# Antibody Fv design against hydroxymyristoyl-ACP dehydratase

Target, *Streptomyces* hydroxymyristoyl-ACP dehydratase (unprefixed residues): MSAASPLGATELIRSGPSGAATAFDVPDDDPSIAGHYPGFNLMPGVYLVEAVDRTVRQWAGPGNEVELAALDRCRFHSPVHPGERVFADVSVERSASGLLCSAAVVTNRGRVADIRLRYRRKESP

Starting Fv (heavy chain H: and light chain L:, each numbered sequentially): VH: QVQLQQSGPELVKPGASVKMSCKASGYTFTDALIGWVKQRTGQGLEWIGEINPYNGGIYYNEKFKDKATLTADKSSNTAYMQLSSLTSEDSAVYFCARVSYPPPYSMDYWGQGTTVTVSS VL: DIELTQSPASLSASVGETVTITCRASGNVVEYLAWYQQKQGKSPQLLVYKASNLADGVPSRFSGSGSGTQYSLKINSLQPEDFGSYYCQHVFYILPLTFGGGTKLEIK

Backbone model:
């Protein structure tokens, strides 16, 4: 997670033993910050993957740290615009080696991405 | 064989409080949410809120946040709703329901309802 | 808040007819929509989840469809046990969750 990320704070909507749903506000484009914010070079895929990753980590919680091992699938259907609210709906499947996480990313315009992440357990020292 | 068994009917006076229960069986209580729904006689359904027994998280419909209090007891597999400062507008059947999880978040099993009658 | 408007409010039909009930949302619910049947004096029962999937044990004469803001429940070959009230509910992430006003289906 980057301090330069345009995503707002993680807002937990629902959580359970097999996943979580969260929301993120995407700030409006500000002309005084132009050039670095998504108003000109939208990289919605990067931010959508970050939203899913934050959701997995929020779900896992303290003491259950995981490491992102692979981006198994990214299918992007439309970009996310400044000022929108993004919802990440993540389902978690446990495996012997870690987690398989499948996510739908949506806005009030519809489904904007399908993302699948693979995590391995972080062996804490 | 999922079951949600709700407590029996309540006849109460205005201004009082009532606490009803919803005992879950047939699944792991912390694997799903419990939602609460109000239905006045001859009327539609209103969502009151839901509680996550796994982490204690609660979401209220703003309309009910000063009326209803949701709790859950993992040791007894029971969710509770307390209604306070009762008026005649609170006379209704109150349902609990399991909210399916993971998605699609639908209310897939319902309790039989607890009837609350507030007599003037 | 997302409001759900069901149409019609009431409907009379004969056994064997096909009926369609609609649910219009004030905002896009992205197919996060459920349908419930409630018979007189009973608890609601889940019929359809995620707009188009039948819940376990629901007869195949029921079907749900729709996307965006427009959703429908269709009952083919209406049976006597199908009379009662029907409600849509959005389960999208904009809280509060809301139900439609209901459709009362009466058998002629």
């Amino acid at each position: 997670m980057s301090a330069a990320s345009p995503l707002g704070a993680t807002e937990l909507i629902r959580s359970g033993p097999s996943g979580a749903a969260t929301a993120f506000d995407v700030p409006d484009d500000d002309p005084s910050i132009a050039g670095h914010y998504p108003g000109f070079n939208l990289m919605p895929g990067v931010y959508l993957v970050e939203a899913v990753d934050r959701t997995v980590r929020q779900w896992a919680g303290p003491g259950n740290e995981v490491e992102l091992a692979a981006l198994d699938r990214c299918r992007f259907h439309s970009p996310v615009h400044p000022g929108e609210r993004v919802f990440a709906d993540v389902s978690v499947e446990r495996s012997a080696s870690g987690l398989l996480c499948s996510a739908a990313v949506v806005t009030n315009r519809g489904r904007v991405a399908d993302i699948r992440l693979r995590y391995r357990r972080k062996e804490s020292p | 064989q999922v079951q949600l068994q709700q407590s029996g009917p309540e006849l109460v006076k205005p201004g009082a409080s009532v606490k009803m229960s919803c005992k879950a069986s047939g699944y792991t209580f912390t694997d799903a949410l419990i939602g609460w729904v109000k239905q006045r006689t001859g009327q539609g359904l209103e969502w009151i809120g839901e509680i996550n027994p796994y982490n204690g998280g609660i979401y209220y419909n703003e309309k009910f946040k000063d009326k209803a209090t949701l709790t859950a007891d993992k040791s007894s597999n029971t969710a509770y709703m307390q209604l306070s400062s009762l008026t005649s507008e609170d006379s209704a059947v109150y349902f609990c329901a399991r909210v399916s999880y993971p998605p699609p978040y639908s209310m897939d099993y319902w309790g039989q309802g607890t009837t609350v009658t507030v007599s003037s | 808040d997302i409001e759900l408007t069901q149409s019609p409010a009431s409907l009379s039909a004969s056994v064997g007819e096909t009926v369609t009930i609609t649910c219009r949302a004030s905002g896009n619910v992205v197919e996060y929509l459920a349908w419930y049947q409630q018979k007189q004096g009973k608890s609601p029962q889940l019929l359809v989840y995620k707009a188009s999937n039948l819940a376990d044990g629901v007869p195949s004469r029921f079907s749900g469809s729709g996307s965006g803001t427009q959703y429908s429940l269709k009952i083919n070959s209406l049976q006597p046990e199908d009379f009662g009230s029907y409600y849509c509910q959005h389960v999208f992430y904009i809280l509060p969750l809301t139900f439609g006003g209901g459709t009362k289906l009466e058998i002629k």

All structures and binding effects here are computed, not measured, and may be mistaken.

## The CDR3 loops and the Phe87–Asp89 strand

L:Y93H is predicted to improve binding. The tyrosine lies against Phe87, Asp89 and Val106 and hydrogen-bonds to Asp89, whereas the smaller histidine keeps only the Phe87 contact. CDR-H3 also sheds a few contacts, so the gain has no obvious structural explanation. This variant becomes the best design so far.

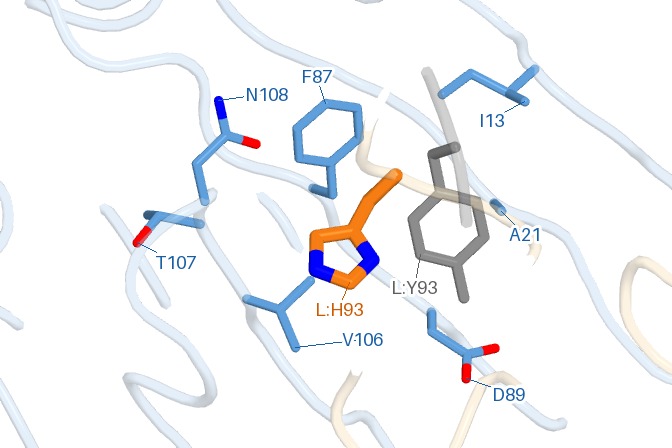
L:Y93H near Phe87, Asp89 and Val106, with the old side chain gray, the new one orange and target residues blue. Throughout, dashed lines are the polar contacts of just the one model drawn; the discussion ignores those that don't recur across predictions.

H:P102E + L:F92S is strongly disfavored by the calculation, and the Fv cannot be placed reliably. H:Pro102 only grazes Ser18, but L:Phe92 rests against Ala21, Phe87 and Asp89. Serine would leave that partly hydrophobic patch uncovered, though losing the proline's rigidity may also matter.

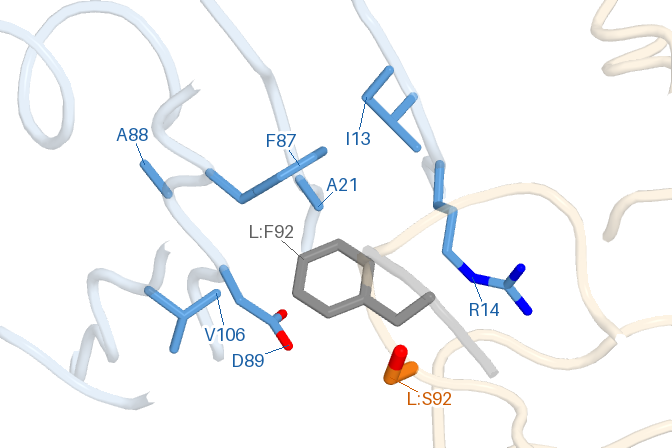
L:F92S with Ala21, Phe87 and Asp89.

With H:Y105F + L:F92Y, the modelled interface deteriorates sharply and the binding geometry becomes uncertain. H:Tyr105, which contacts Arg14 and Asp89, loses the hydroxyl that bonds to Asp89, while L:Phe92 gains one beside nonpolar residues. Either change could be costly.

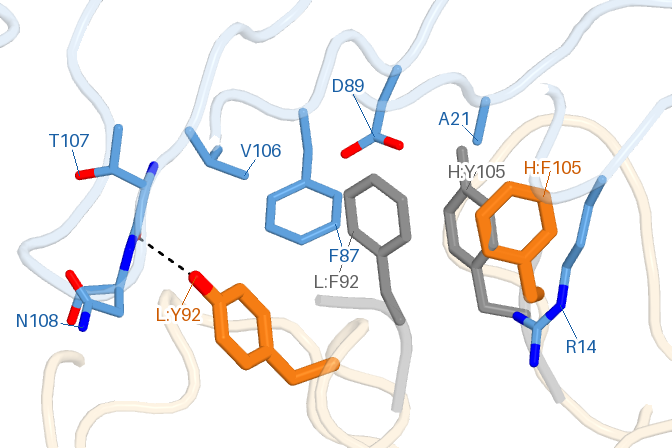
H:Y105F and L:F92Y with Arg14, Phe87 and Asp89.

H:P103K leaves predicted binding about the same. Neither proline nor lysine engages the target consistently, which may explain the tolerance, although H:Tyr101 trades Ser18 for Arg14 and Ala21. The mutation is not retained here.

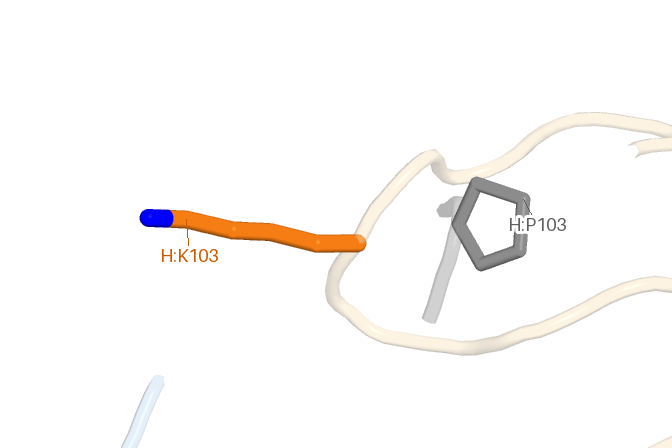
H:P103K, with no target residue near enough to draw.

H:N52Y + H:Y105P is predicted to destabilize the complex substantially. H:Tyr52 reaches Ser15, where the asparagine has no lasting contact. H:Pro105 still touches Arg14 but gives up the tyrosine's packing and hydrogen bond with Asp89, and L:Phe92 loses Ala21 and Asp89. The lost tyrosine is a plausible cause, though it is not tested alone.

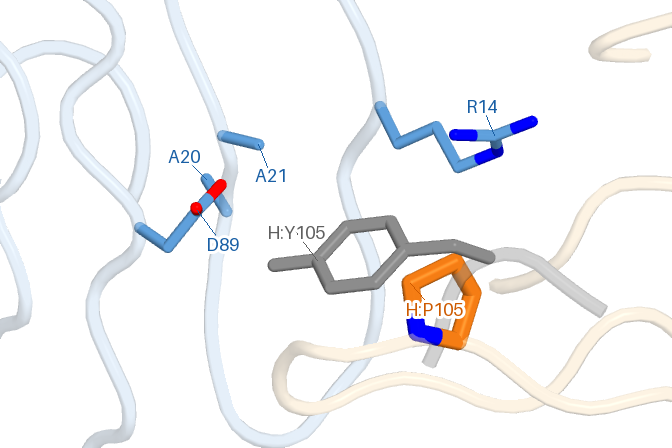
H:Y105P with Arg14 and Asp89.

L:F92W + L:H93K is predicted to impair binding severely, leaving no dependable model of the complex. Both original rings touch Phe87. Tryptophan may be too bulky for the phenylalanine's space, and lysine replaces a flat ring with a flexible, charged chain.

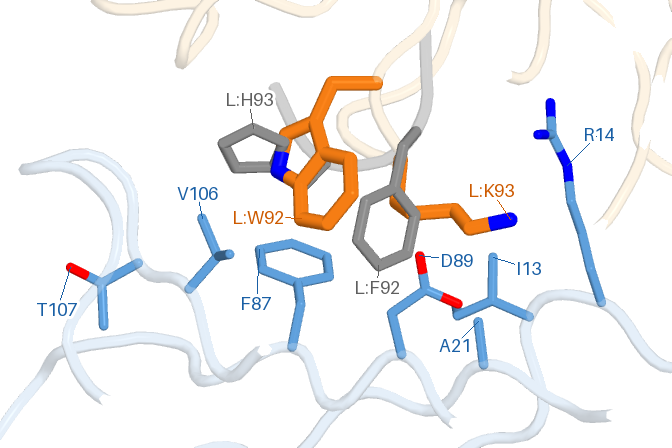
L:F92W and L:H93K with Ala21, Phe87 and Asp89.

## The CDR1 loops and the surroundings of Arg14

The calculation heavily disfavors H:L33D + L:Y32L and finds no convincing docking arrangement. H:Leu33 only brushes Arg14, while L:Tyr32 lies against Asp89 and hydrogen-bonds to it. Leucine cannot make that bond, and whatever attraction the new aspartate has for Arg14 does not rescue the pair.

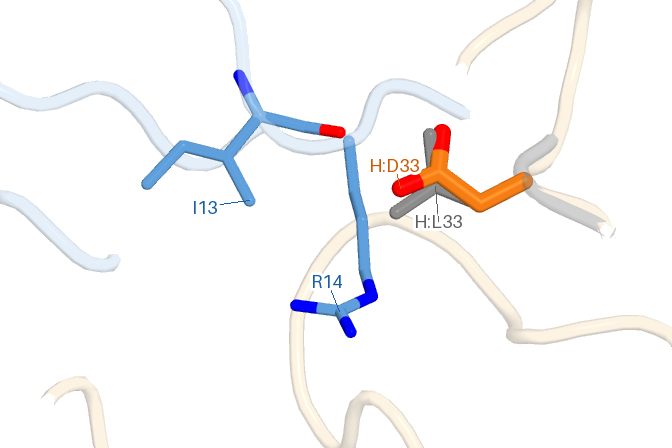
H:L33D beside Ile13 and Arg14, with the variant overlaid on the earlier design's pose.

H:A32Y is predicted to impair binding. Neither residue holds a contact with the target, while H:Tyr101 leaves Ser18 for Arg14 and Ser15. The larger side chain may disturb neighboring loops, but the contacts do not establish why it fares worse.

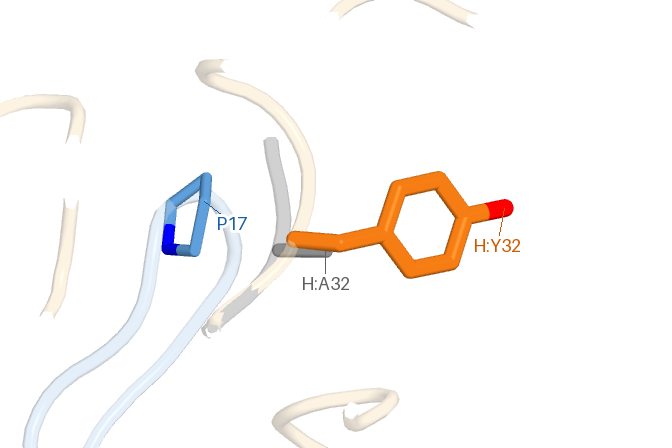
H:A32Y near Pro17, with the old binder overlaid on the new pose.

For H:D31N + L:F92V, the modelled interface deteriorates drastically and the Fv's placement is unresolved. H:Asp31 has no persistent contact to lose. Suspicion therefore falls on L:Val92, which is hydrophobic but probably too short to span Ala21, Phe87 and Asp89.

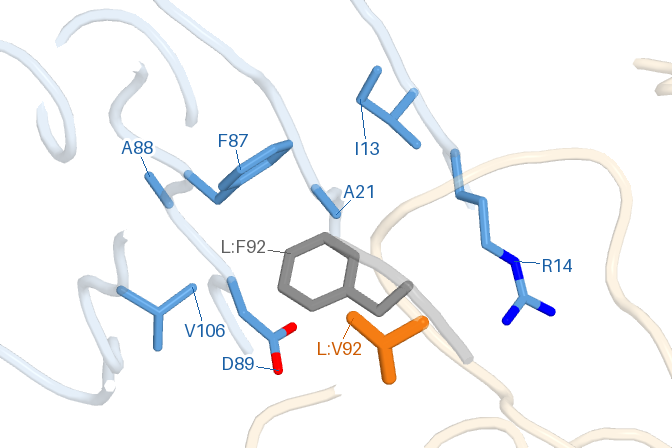
L:F92V with Ala21, Phe87 and Asp89.

H:E50W + L:F92T is predicted to destabilize the complex greatly, and no trustworthy pose emerges. Tryptophan cannot reproduce the salt bridge from H:Glu50 to Arg14, and threonine removes the ring beside Phe87. The two losses cannot be weighed separately.

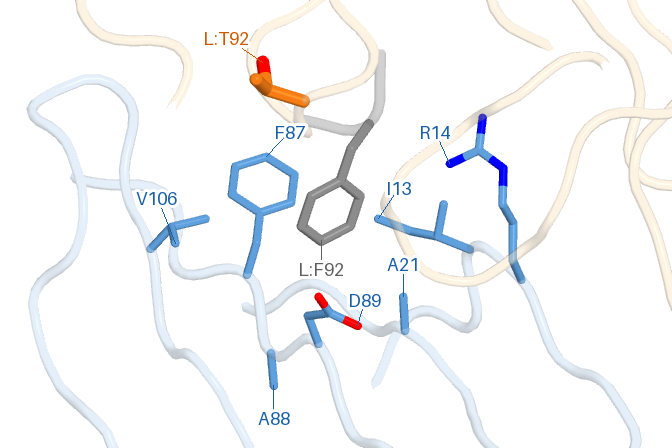
L:F92T near Ala21, Phe87 and Asp89, with the variant overlaid on the earlier design's pose.

H:V99W + L:E31R is strongly disfavored by the calculation, with the binding mode left undefined. H:Val99 is at the edge of contact with Arg14, and L:Glu31 does not engage the target. Tryptophan may crowd Arg14, and the charge reversal may suit this arginine-bearing surface poorly.

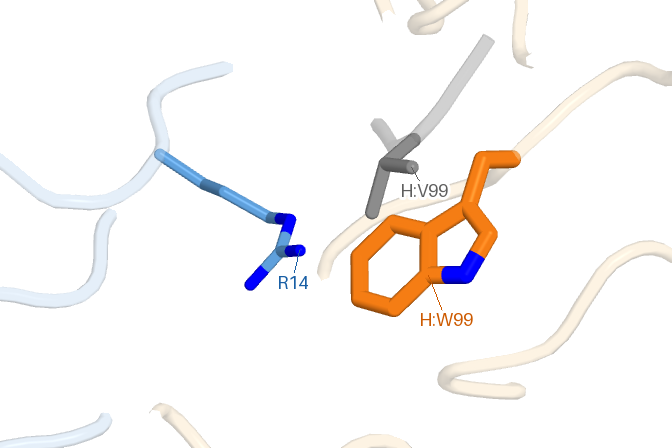
H:V99W beside Arg14.

With L:Y32V, the modelled interface deteriorates. Valine loses both the tyrosine's packing and its hydrogen bond with Asp89, and new contacts from H:Tyr101 to Arg14 and the Ala21 backbone do not compensate. Together with the earlier leucine variant, this suggests that the position needs tyrosine's reach and hydroxyl.

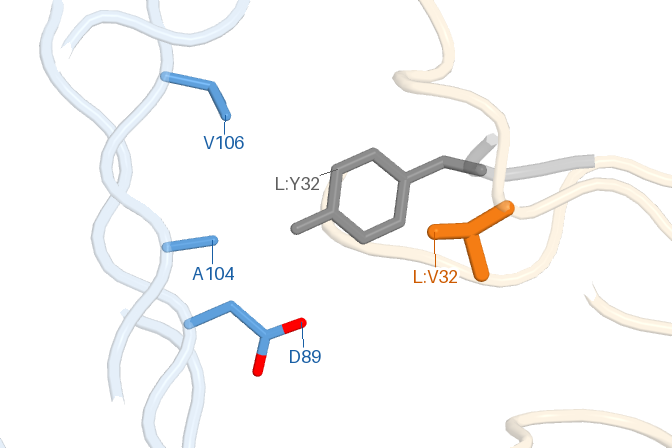
L:Y32V with Asp89, Ala104 and Val106.

## The light-chain rim

L:I94F is predicted to impair binding. Phenylalanine reaches Phe87, which isoleucine does not consistently touch, and H:Tyr101 exchanges Ser18 for Ser15. The contacts leave the penalty unexplained, but they show that an added aromatic contact need not help.

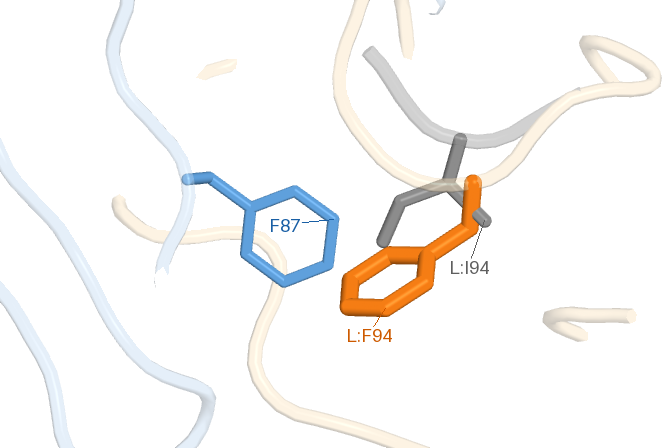
L:I94F beside Phe87, with the old binder overlaid on the new pose.

L:K50R is disfavored by the calculation. In the best design so far, the lysine makes no regular target contact. The longer arginine brings its positive charge close to Arg111, so repulsion is the likely cost.

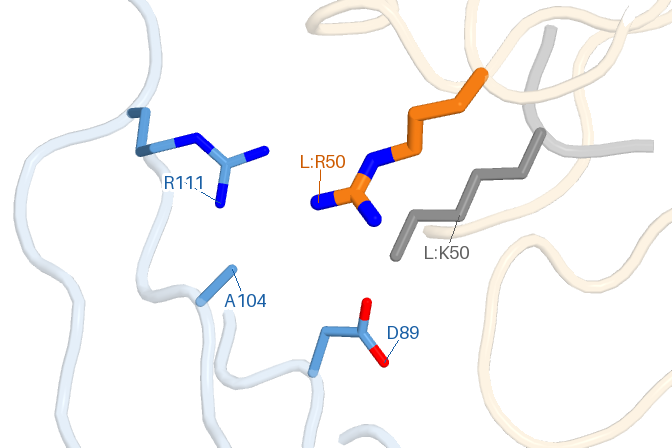
L:K50R with Asp89, Ala104 and Arg111.

## The heavy chain along Ile13–Ala21

H:L33N + H:I58T is predicted to stabilize the complex. H:Asn33 replaces leucine's marginal contact with Arg14 by a hydrogen bond to the Ile13 backbone, while position 58 stays off the target. H:Tyr101 gains Arg14 and Ala21 but leaves Ser18, and H:Tyr105 loses Arg14. An amide suits the exposed backbone of a strand, although its contribution is not isolated. Both mutations join L:Y93H in the best design so far.

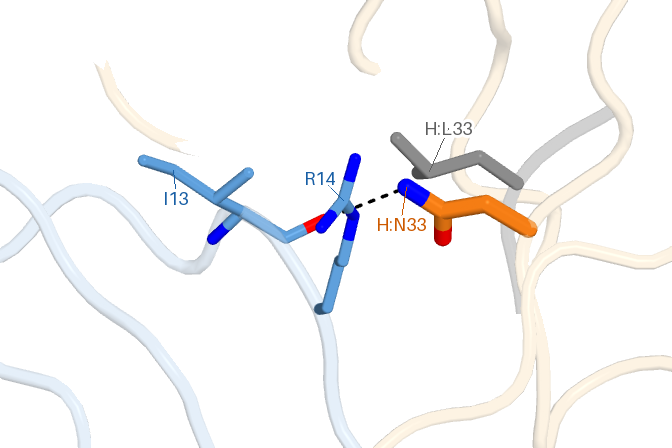
H:L33N with Ile13 and Arg14.

H:Y59R + H:Y101E is predicted to impair binding, and the Fv shifts on the target. H:Tyr59 contacts Ile13 and hydrogen-bonds to Glu11 and the Leu12 backbone; arginine instead meets the like charge of Arg14. H:Tyr101 covers Arg14, Gly19–Ala21 and Asp89 and makes several hydrogen bonds, whereas glutamate touches only Ser18. H:Asn33 also loses its backbone bond. Both repulsion and lost ring packing probably contribute.

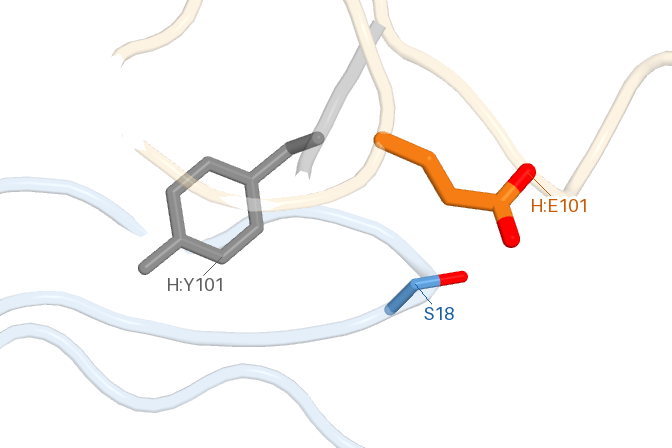
H:Y101E beside Ser18, with the old binder overlaid on the new pose.

With H:Y101F + H:P103K, the modelled interface improves, and both mutations are kept. Phenylalanine gives up the tyrosine's hydrogen bonds, including those to Asp89 and the Ala20 and Val90 backbones, but nestles against Arg14, Gly16, Ala20 and Ala21. H:Asn33 switches its bond to the Ser15 backbone, which H:Asn52 now bonds as well. The ring thus appears to matter more than the hydroxyl. H:Lys103 stays clear of the target and was neutral earlier, which points toward H:Phe101, though neither is tested alone in this background.

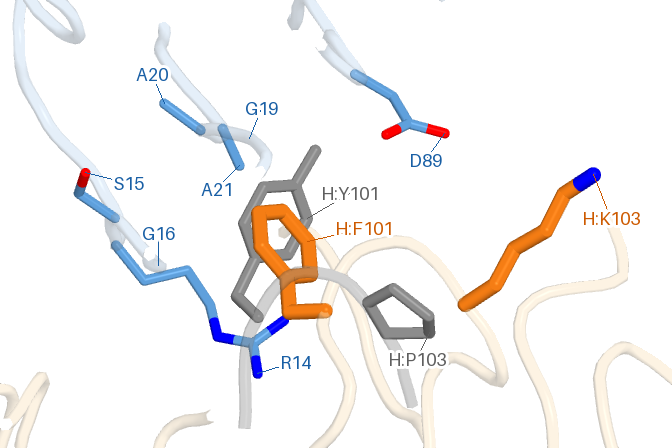
H:Y101F and H:P103K with Arg14, Gly16, Ala20, Ala21 and Asp89.

## The complete interface

The best design overall carries H:L33N + H:I58T + H:Y101F + H:P103K + L:Y93H. It is predicted to bind far better than the starting Fv, with a confidently modelled interface.

Final sequence: VH: QVQLQQSGPELVKPGASVKMSCKASGYTFTDANIGWVKQRTGQGLEWIGEINPYNGGTYYNEKFKDKATLTADKSSNTAYMQLSSLTSEDSAVYFCARVSFPKPYSMDYWGQGTTVTVSS VL: DIELTQSPASLSASVGETVTITCRASGNVVEYLAWYQQKQGKSPQLLVYKASNLADGVPSRFSGSGSGTQYSLKINSLQPEDFGSYYCQHVFHILPLTFGGGTKLEIK

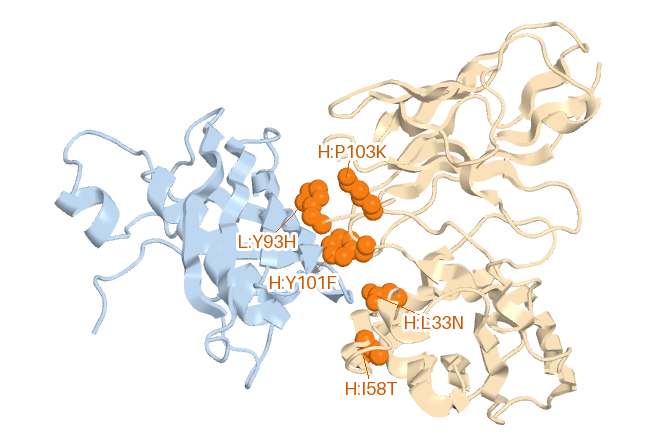
The final complex, with the target pale blue, the binder pale orange and the side chains that differ from the start as orange spheres.

Along Ile13–Ala21, the predictions favor a mix of charge pairing, backbone hydrogen bonds and aromatic packing. The acidic H:Glu50 pairs with Arg14, while H:Asn33, H:Asn52 and H:Tyr59 bond to the Ser15 backbone. A ring at H:101 covers Arg14 and the small residues beyond it, and it needs no hydroxyl.

Around Asp89, the predictions favor tyrosines at L:32 and H:105, each providing packing and a hydrogen bond. The neighboring patch at Ala21 and Phe87 suits phenylalanine at L:92 and histidine at L:93. Every variant replacing L:Phe92 fares far worse in the calculation, although each also carries a second mutation.

The predictions argue against putting arginine near Arg14 or Arg111, removing the tyrosines that meet Asp89, or adding bulky rings at the peripheral positions H:32 and L:94. H:103, by contrast, tolerates either proline or lysine.